How does a binder grip a surface where greasy aromatic rings lie among charged and polar side chains? It has to cover the rings while leaving the polar groups with partners or with water. That is the problem posed by this site on HesB, an Fe-S cluster assembly protein from Paenibacillus, and the binder here is a nanobody. Every structure is computed, and every effect reflects a model's assessment of the interface rather than a measurement.

Target sequence: MKLEVTERAVACLQGEWGFEPGEFIRVYARYAGGGAEPYVLGIQKERPRGDGRQESTVAGGMTFFIEEGDMWFVQDKKVTIDATGPDIQFVLE

Starting nanobody: QVQLVESGGGLVQAGDSLRLSCAASGRTDSINVMAWFRQAPGKEREFVAAINLSSGTTYYADSVRGRFTISKDNAKNTVNLRMNSLKSEDTAIYYCAALVYIYDTSIKRLVPILYWGQGTQVTVSS

Structure prediction before any mutation:
Amino acid sequence: MKLEVTERAVACLQGEWGFEPGEFIRVYARYAGGGAEPYVLGIQKERPRGDGRQESTVAGGMTFFIEEGDMWFVQDKKVTIDATGPDIQFVLE
Amino acid sequence: QVQLVESGGGLVQAGDSLRLSCAASGRTDSINVMAWFRQAPGKEREFVAAINLSSGTTYYADSVRGRFTISKDNAKNTVNLRMNSLKSEDTAIYYCAALVYIYDTSIKRLVPILYWGQGTQVTVSS
Repeated sequence: MKLEVTERAVACLQGEWGFEPGEFIRVYARYAGGGAEPYVLGIQKERPRGDGRQESTVAGGMTFFIEEGDMWFVQDKKVTIDATGPDIQFVLE
Repeated sequence: QVQLVESGGGLVQAGDSLRLSCAASGRTDSINVMAWFRQAPGKEREFVAAINLSSGTTYYADSVRGRFTISKDNAKNTVNLRMNSLKSEDTAIYYCAALVYIYDTSIKRLVPILYWGQGTQVTVSS
């Protein structure tokens, strides 16, 4: 699996969400609720603390990471964190 | 679509072992991953373990790594969770889940879809 973060996402996170260089950002699987009870990806400021596998990438001076307890959801796919205006988007491929 | 039926739950003492099973039926050819979650009273449902049905790659939550083992059997439509060294904090309803990836042509993106079983109760007394 591979984590990528676009320049649009960096600009959105720093401009709209107030994230700063040097911070750690966890990519995680979460229950979103709604009809079919969808499970989706999200991000939040959080330092790594698990002892399992993880993957990470640096963009805009921020470290984005995903831990084993969330990697089951994405498997071997590429995860791209992008943005449309003020909204963060996750693309799996 | 996909139906999941859990079995094997029950009442055990701390330190005991227990084996849960999940049988999948319906459109099982499309299932990429099978997983176990659990939900204790008053808490959110949390990930426990998963297995990729094609590669056999396993995934564990930190709280169960080394104690629980997920496996698939030769029937390929059944996964098991062997739970060793059970603790009172393992008490929960355990849910089986199946993950399918669907390509949505309208948005041109891969969409993960998760199907759930009805759950089976595991109670660990001290």

Numbering is sequential along each chain, with no antibody scheme applied. Replacements are always in the binder, and each variant is built from and compared with the current lead, initially the starting nanobody.

Q: In CDR3, Thr105 has no steady contact, while Arg109 hydrogen-bonds to target Gln89. Does serine in place of Thr105, with glutamine in place of Arg109, compromise recognition?

A: No, predicted recognition improves, and this becomes the current lead. Ser105 remains free, and Gln109 rests against target Val91. A shorter, neutral side chain may suit that strand better, though neither replacement is tested alone.

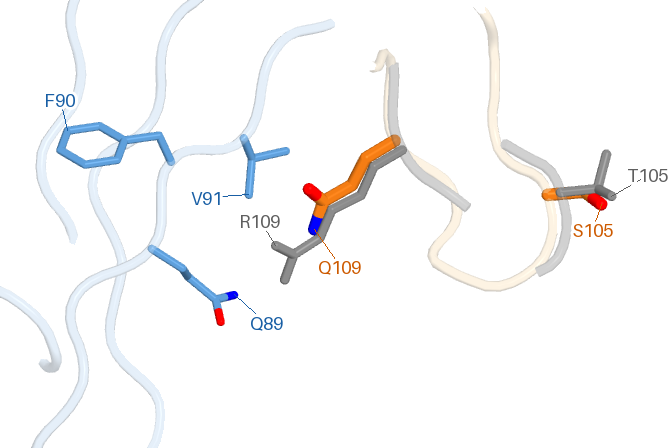
Gln109 and Ser105 near target Gln89, Phe90 and Val91, with old side chains gray, new ones orange and target residues blue. Dashes in these pictures mark polar contacts in a single prediction; the description keeps to bonds found in a majority of the models.

Q: CDR2's Tyr59 lies against target Arg53, Glu68, Met71, Trp72 and Gln75. In CDR3, Tyr101 hydrogen-bonds to the target's Phe73 backbone, and Leu110 touches its Lys77 and Glu93. Do lysine in place of Tyr59, glutamate in place of Tyr101 and aspartate in place of Leu110 confer improved recognition?

A: No, predicted recognition worsens sharply, and no reliable complex emerges. Charged groups are probably poor substitutes for these broad packing surfaces.

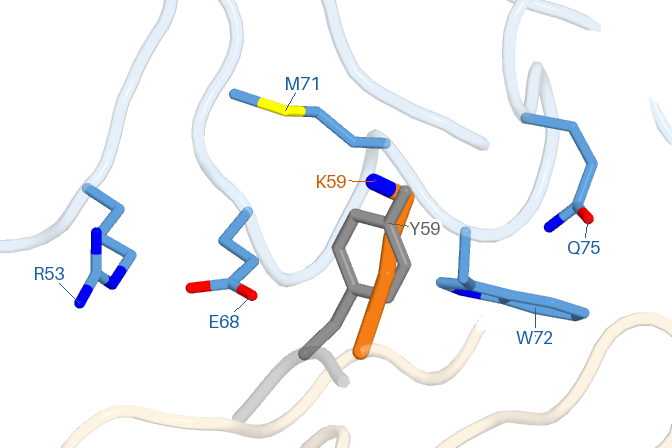
Lysine in place of Tyr59, with target Arg53, Glu68, Met71, Trp72 and Gln75.

Q: Asn52 in CDR2 and Tyr59 both hydrogen-bond to target Gln75. Suppose phenylalanine were introduced in place of each. What would happen to binding?

A: It would be expected to weaken greatly, with the binder's placement becoming uncertain. Phenylalanine can make neither hydrogen bond, and its ring may also crowd position 52.

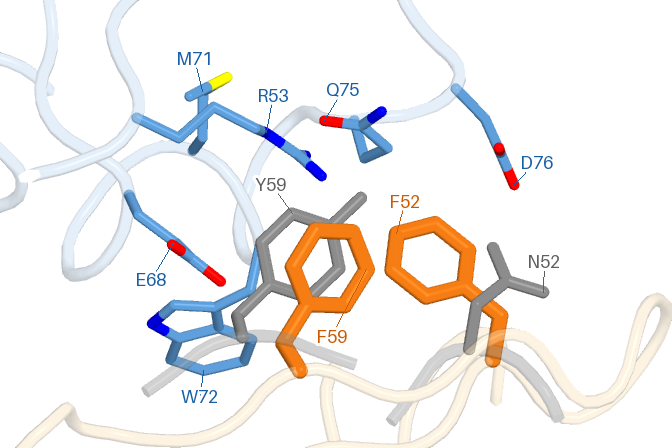
Phenylalanine at 52 and 59, around target Trp72 and Gln75.

Q: Ala50 in CDR2 touches target Trp72, and Leu114 in CDR3 touches both that ring and target Tyr39. Does leucine in place of Ala50, with phenylalanine in place of Leu114, impair binding?

A: Yes, predicted binding is severely impaired, with no dependable docking. Both replacements are hydrophobic but larger, suggesting that space around the tryptophan is limited.

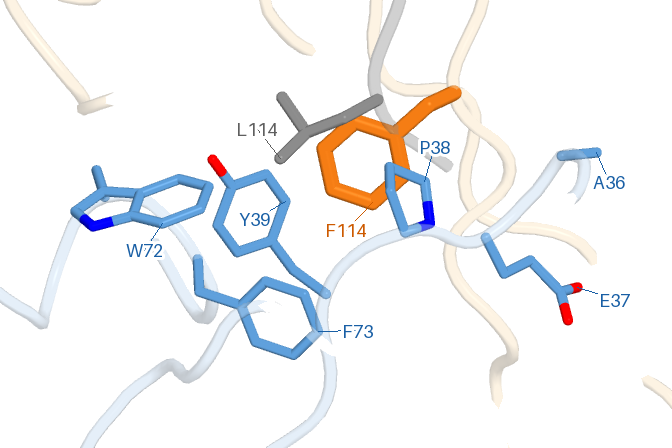
Phenylalanine in place of Leu114, beside target Tyr39, Trp72 and Phe73.

Q: In CDR1, Asn32 makes no lasting contact and Val33 touches target Gln75. Does alanine in place of each compromise recognition?

A: No, modelled recognition improves, and the pair joins the current lead. Ala33 still touches target Gln75, although Tyr59 loses its hydrogen bond there. Binder Ala35 now meets target Trp72, framework Phe37 shifts from target Tyr39 to Tyr31, and Tyr101 gains a hydrogen bond to the target's Val74 backbone. Trimming the loop may let the surfaces settle closer.

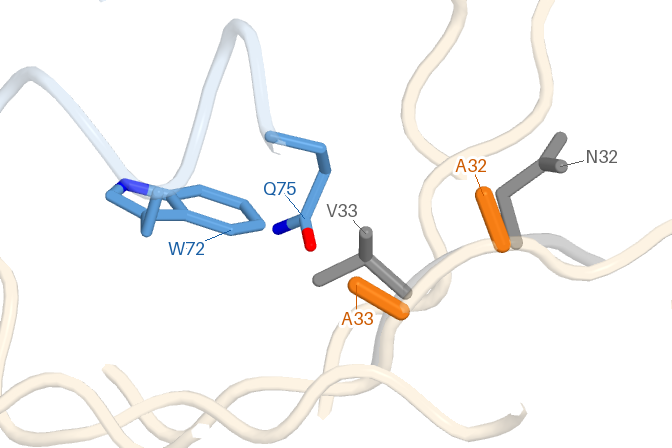
Alanine at 32 and 33, near target Trp72 and Gln75.

Q: Tyr59 still spans target Arg53, Glu68, Met71, Trp72 and Gln75, while Leu114 now nestles among target Tyr31, Tyr39, Trp72 and Phe73. Do aspartate in place of Tyr59 and tyrosine in place of Leu114 confer improved recognition?

A: No, predicted recognition is far worse, and the complex cannot be placed with confidence. Aspartate gives up the ring and may be repelled by target Glu68, while tyrosine may fit the aromatic cluster badly.

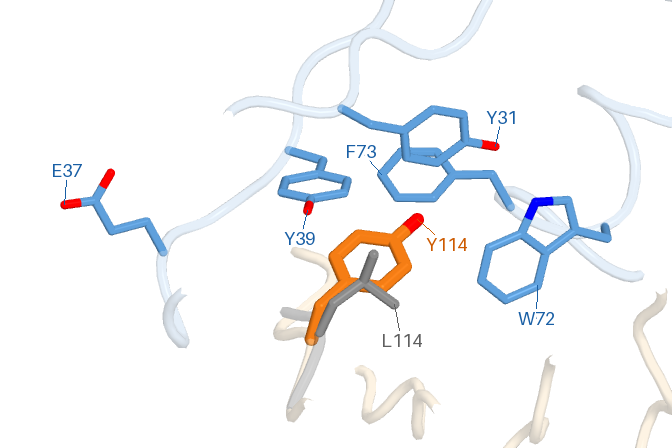
Tyrosine in place of Leu114, laid onto the earlier design's pose among target Tyr31, Tyr39, Trp72 and Phe73.

Q: Ala50 contacts target Trp72, and CDR2's Thr58 makes a backbone hydrogen bond with target Arg53. Suppose tryptophan were introduced in place of Ala50 and phenylalanine in place of Thr58. What would happen to binding?

A: It is predicted to weaken greatly. Trp50 reaches target Trp72 and Gln75, but Phe58 finds no steady partner. Binder Phe47 and Tyr59 both lose target Trp72, and Tyr59 also loses Gln75. The large ring seems to displace its neighbours.

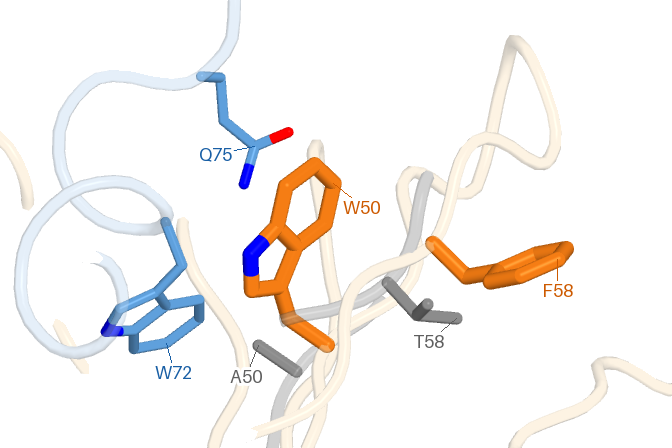
Trp50 and Phe58, with target Trp72 and Gln75.

Q: CDR3's Leu99 covers target Trp72 and Phe73. Tyr101 hydrogen-bonds to the backbone of target Phe73 and Val74 and leans on Gln75 and Lys77. Does alanine in place of Leu99, with arginine in place of Tyr101, impair binding?

A: Yes, computed binding is badly impaired. Ala99 reaches only target Trp72, and Arg101 forfeits the hydrogen bonds while bringing positive charge close to target Lys77. Lost packing and repulsion probably both contribute.

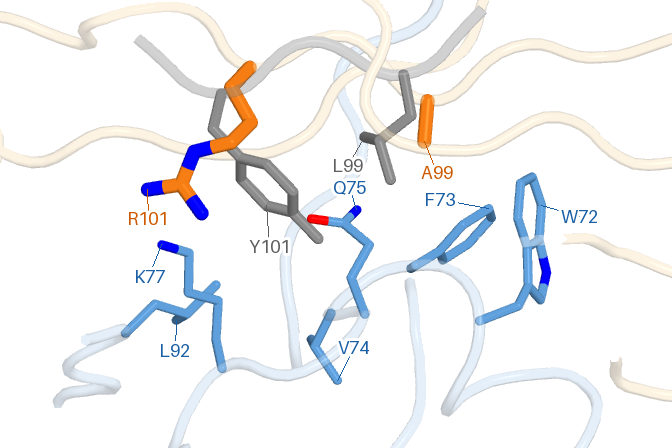
Ala99 and Arg101, near target Trp72, Phe73, Val74 and Lys77.

Q: Ala33 touches target Gln75, Ala50 touches target Trp72, and CDR3's Val111 touches target Pro38. Do lysine in place of Ala33, glutamine in place of Ala50 and isoleucine in place of Val111 compromise recognition?

A: Yes, predicted recognition is heavily compromised, leaving no trustworthy arrangement. Long polar side chains may not fit where the alanines sit, though the three effects cannot be separated.

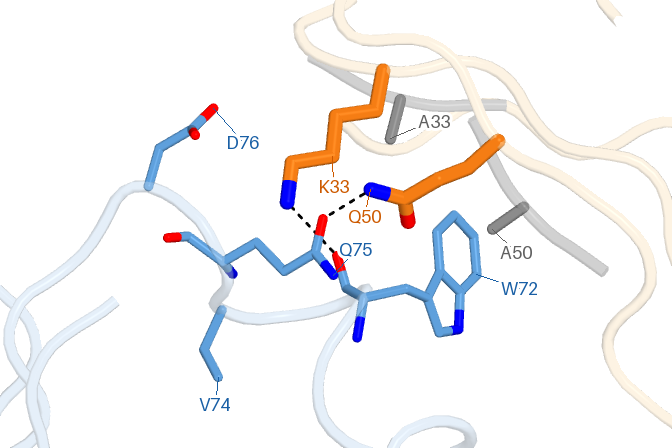
Lys33 and Gln50, near target Trp72 and Gln75.

Q: Asn52 hydrogen-bonds to target Gln75, Tyr59 lies along the helix bearing it, and Leu114 sits among the target's aromatic rings. Do tyrosine in place of Asn52, glycine in place of Tyr59 and arginine in place of Leu114 confer improved recognition?

A: No, modelled recognition deteriorates greatly, without a convincing bound structure. Removing a broad side chain, enlarging a small one and burying a charge could each be costly.

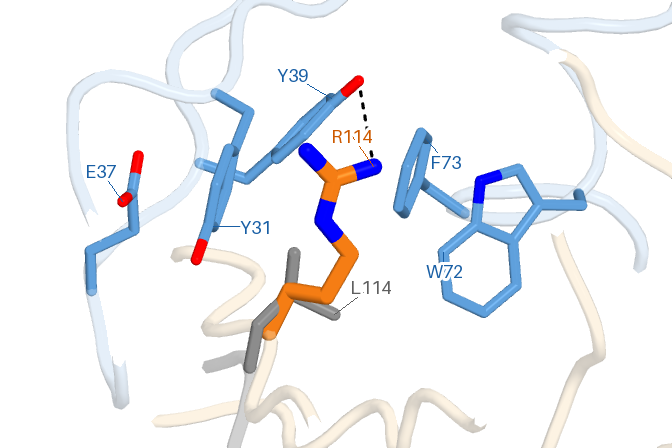
Arginine in place of Leu114, with target Tyr31, Glu37, Tyr39, Trp72 and Phe73.

Q: Leu99 and Leu114 both contact target Trp72 and Phe73. Suppose tyrosine were introduced in place of Leu99 and valine in place of Leu114. What would happen to binding?

A: It would be expected to fall steeply, and the model finds no secure fit. Tyrosine may crowd one position while valine underfills the other, so shape probably matters alongside hydrophobicity.

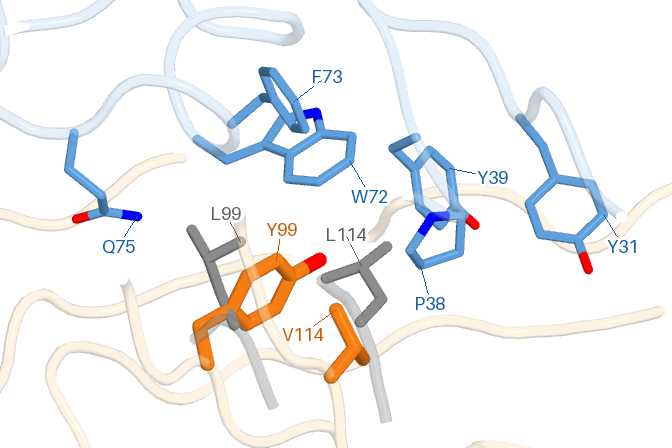
Tyr99 and Val114, beside target Tyr39, Trp72 and Phe73.

Q: In CDR3, Ile107 has no stable contact, Gln109 touches target Val91, and Val111 touches target Pro38. Do arginine in place of Ile107, serine in place of Gln109 and isoleucine in place of Val111 impair binding?

A: No, they improve predicted binding, and all three enter the current lead. Arg107 only grazes target Phe90, and Ile111 stays on Pro38. Ser109 keeps target Val91 and hydrogen-bonds to the Leu92 backbone, while binder Leu110 gains a backbone-to-backbone bond with that same leucine. Closer pairing with this strand is a plausible reason, although no single replacement can be credited.

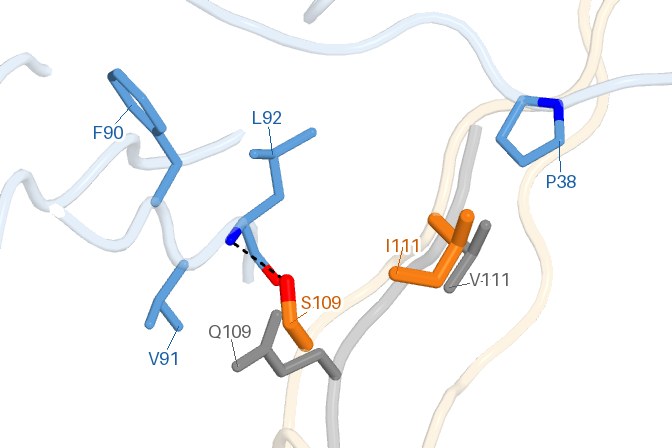
Ser109 and Ile111, with target Pro38, Phe90, Val91 and Leu92.

Q: Tyr101 bonds to the backbone of target Phe73 and Val74 and rests against Val74, Gln75 and Lys77. CDR3's Lys108 just brushes target Val91. Does glycine in place of Tyr101, with leucine in place of Lys108, compromise recognition?

A: Yes, predicted recognition is greatly compromised. Neither new residue holds a contact, the binder shifts, and its Thr58 and Tyr59 lose target Arg53. Losing the tyrosine is the likelier cause, since it makes far more contact than the lysine.

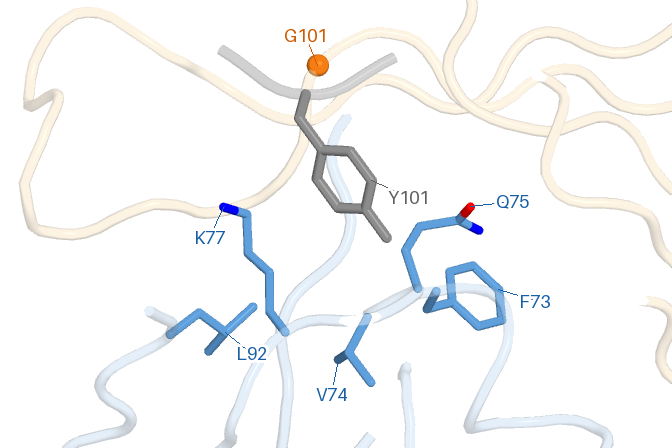
Glycine in place of Tyr101, near target Phe73, Val74, Gln75 and Lys77.

Q: Ser109 touches target Val91 and bonds to the Leu92 backbone, and CDR3's Tyr115 touches target Ala36. Do asparagine in place of Ser109 and phenylalanine in place of Tyr115 confer improved recognition?

A: No; predicted recognition is essentially unaffected, so the current lead stays. Asn109 keeps serine's contacts and adds a bond to the target's Phe90 backbone, while Phe115 loses Ala36. The changes may offset each other, or both may be minor.

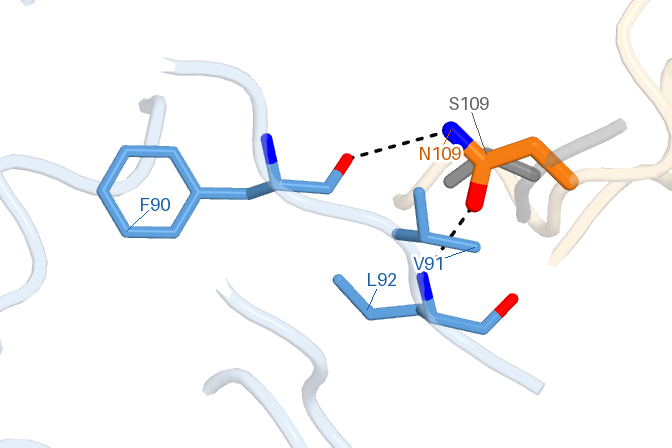
Asparagine in place of Ser109, beside target Phe90, Val91 and Leu92.

Q: Leu99 covers target Trp72 and Phe73, and CDR3's Ile113 lies against target Ala36 and Pro38. Suppose glycine were introduced in place of Leu99 and arginine in place of Ile113. What would happen to binding?

A: It would probably weaken, by the model's estimate. Gly99 scarcely reaches the rings, and Arg113 moves to target Glu37, bonding to its backbone. Binder Asn52 and Tyr101 lose their bonds to target Gln75 and Phe73, respectively. Neighbours move in around the rings but apparently cannot compensate.

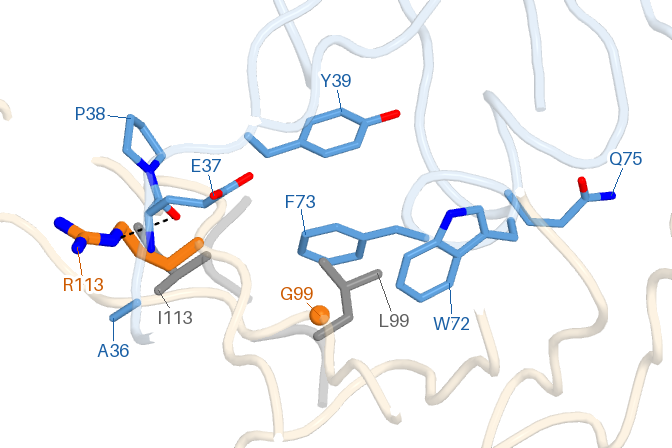
Gly99 and Arg113, with target Glu37, Pro38, Trp72 and Phe73.

Q: Tyr59 stretches from target Arg53 across the Trp72 helix. Leu110 touches target Lys77, Leu92 and Glu93. Does arginine in place of Tyr59, with tyrosine in place of Leu110, impair binding?

A: Yes, predicted binding is impaired. Tyr110 retains leucine's contacts, but Arg59 keeps only target Glu68, Met71 and Trp72. Binder Thr58 and Tyr60 lose their backbone bonds, and framework Arg65 loses its salt bridge to target Asp51. The disruption clusters around position 59, pointing to the arginine.

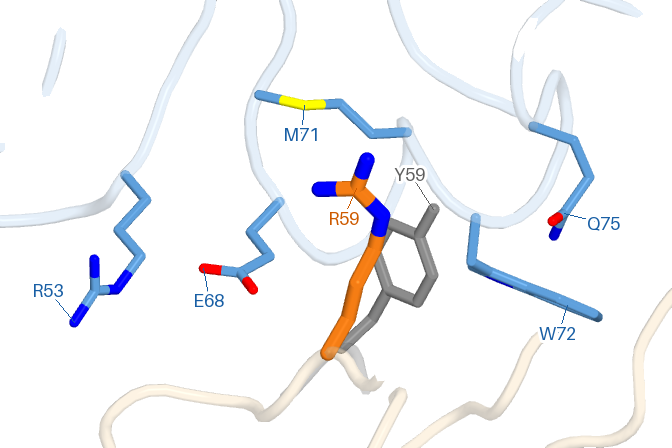
Arginine in place of Tyr59, with target Arg53, Glu68, Met71, Trp72 and Gln75.

Q: Tyr59 reaches target Arg53 and Gln75, while Ser109 and Leu110 bond to the target's Leu92 backbone. Do lysine in place of Tyr59, valine in place of Ser109 and phenylalanine in place of Leu110 compromise recognition?

A: Yes, computed recognition is much poorer. Phe110 preserves the contacts, but Val109 cannot make serine's hydrogen bond, and Lys59 loses target Arg53 and Gln75. Binder Arg65 again loses target Asp51, and now sits near the like-charged Arg53. Both edges of the interface appear to loosen.

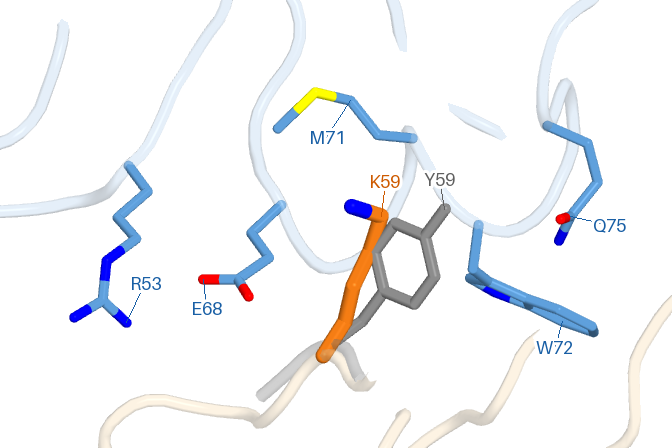
Lysine in place of Tyr59, beside target Arg53, Glu68, Met71, Trp72 and Gln75.

Q: Leu114 contacts target Tyr39 and Trp72, and Tyr115 contacts target Ala36. Do lysine in place of Leu114 and leucine in place of Tyr115 confer improved recognition?

A: No, predicted recognition worsens greatly. Leu115 keeps target Ala36. Lys114 touches target Tyr31 and Tyr39 and gains a salt bridge and a backbone bond with Glu37, but it leaves Trp72. Those polar gains probably cannot repay the lost hydrophobic fit.

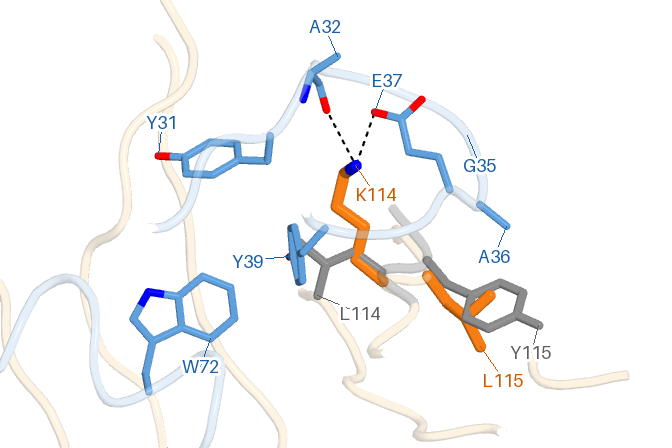
Lys114 and Leu115, near target Ala36, Glu37, Tyr39 and Trp72.

The best design overall is the current lead, carrying Ala32, Ala33, Ser105, Arg107, Ser109 and Ile111. Its modelled interface is confident, and its predicted binding is far better than the starting nanobody's.

Final sequence: QVQLVESGGGLVQAGDSLRLSCAASGRTDSIAAMAWFRQAPGKEREFVAAINLSSGTTYYADSVRGRFTISKDNAKNTVNLRMNSLKSEDTAIYYCAALVYIYDSSRKSLIPILYWGQGTQVTVSS

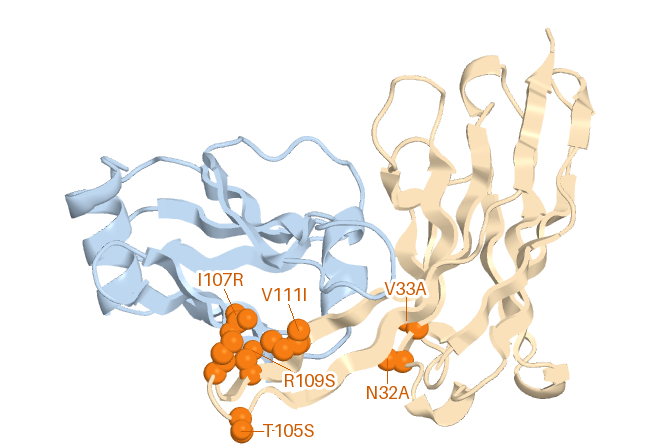
The final complex, with the target pale blue, the binder pale orange and side chains that differ from the start as orange spheres.

What does this target want? Because the replacements come in groups, advice on single positions is inference. The predictions favor a snug hydrophobic enclosure for target Trp72 and its neighbours Phe73 and Tyr39, built from the binder's small Ala35 and Ala50, aromatic Phe37 and Phe47, and Leu99 and Leu114. They favor tyrosine at binder position 59, lying along the helix, and at 101, bonding to its backbone, with Asn52 partnering target Gln75 and Arg65 pairing with target Asp51 and Glu68.

Toward the edges, they favor small residues at binder positions 32 and 33, a short polar side chain such as serine or asparagine at 109 to bond with the target's Leu92 backbone, and hydrophobic ones at 110, 111 and 113. They disfavor bulk at 50 and 52, reshaping either central leucine, and glycine or charge at 59 and 101. Above all, they argue against trading the fit around the target's aromatic rings for a new salt bridge or hydrogen bond.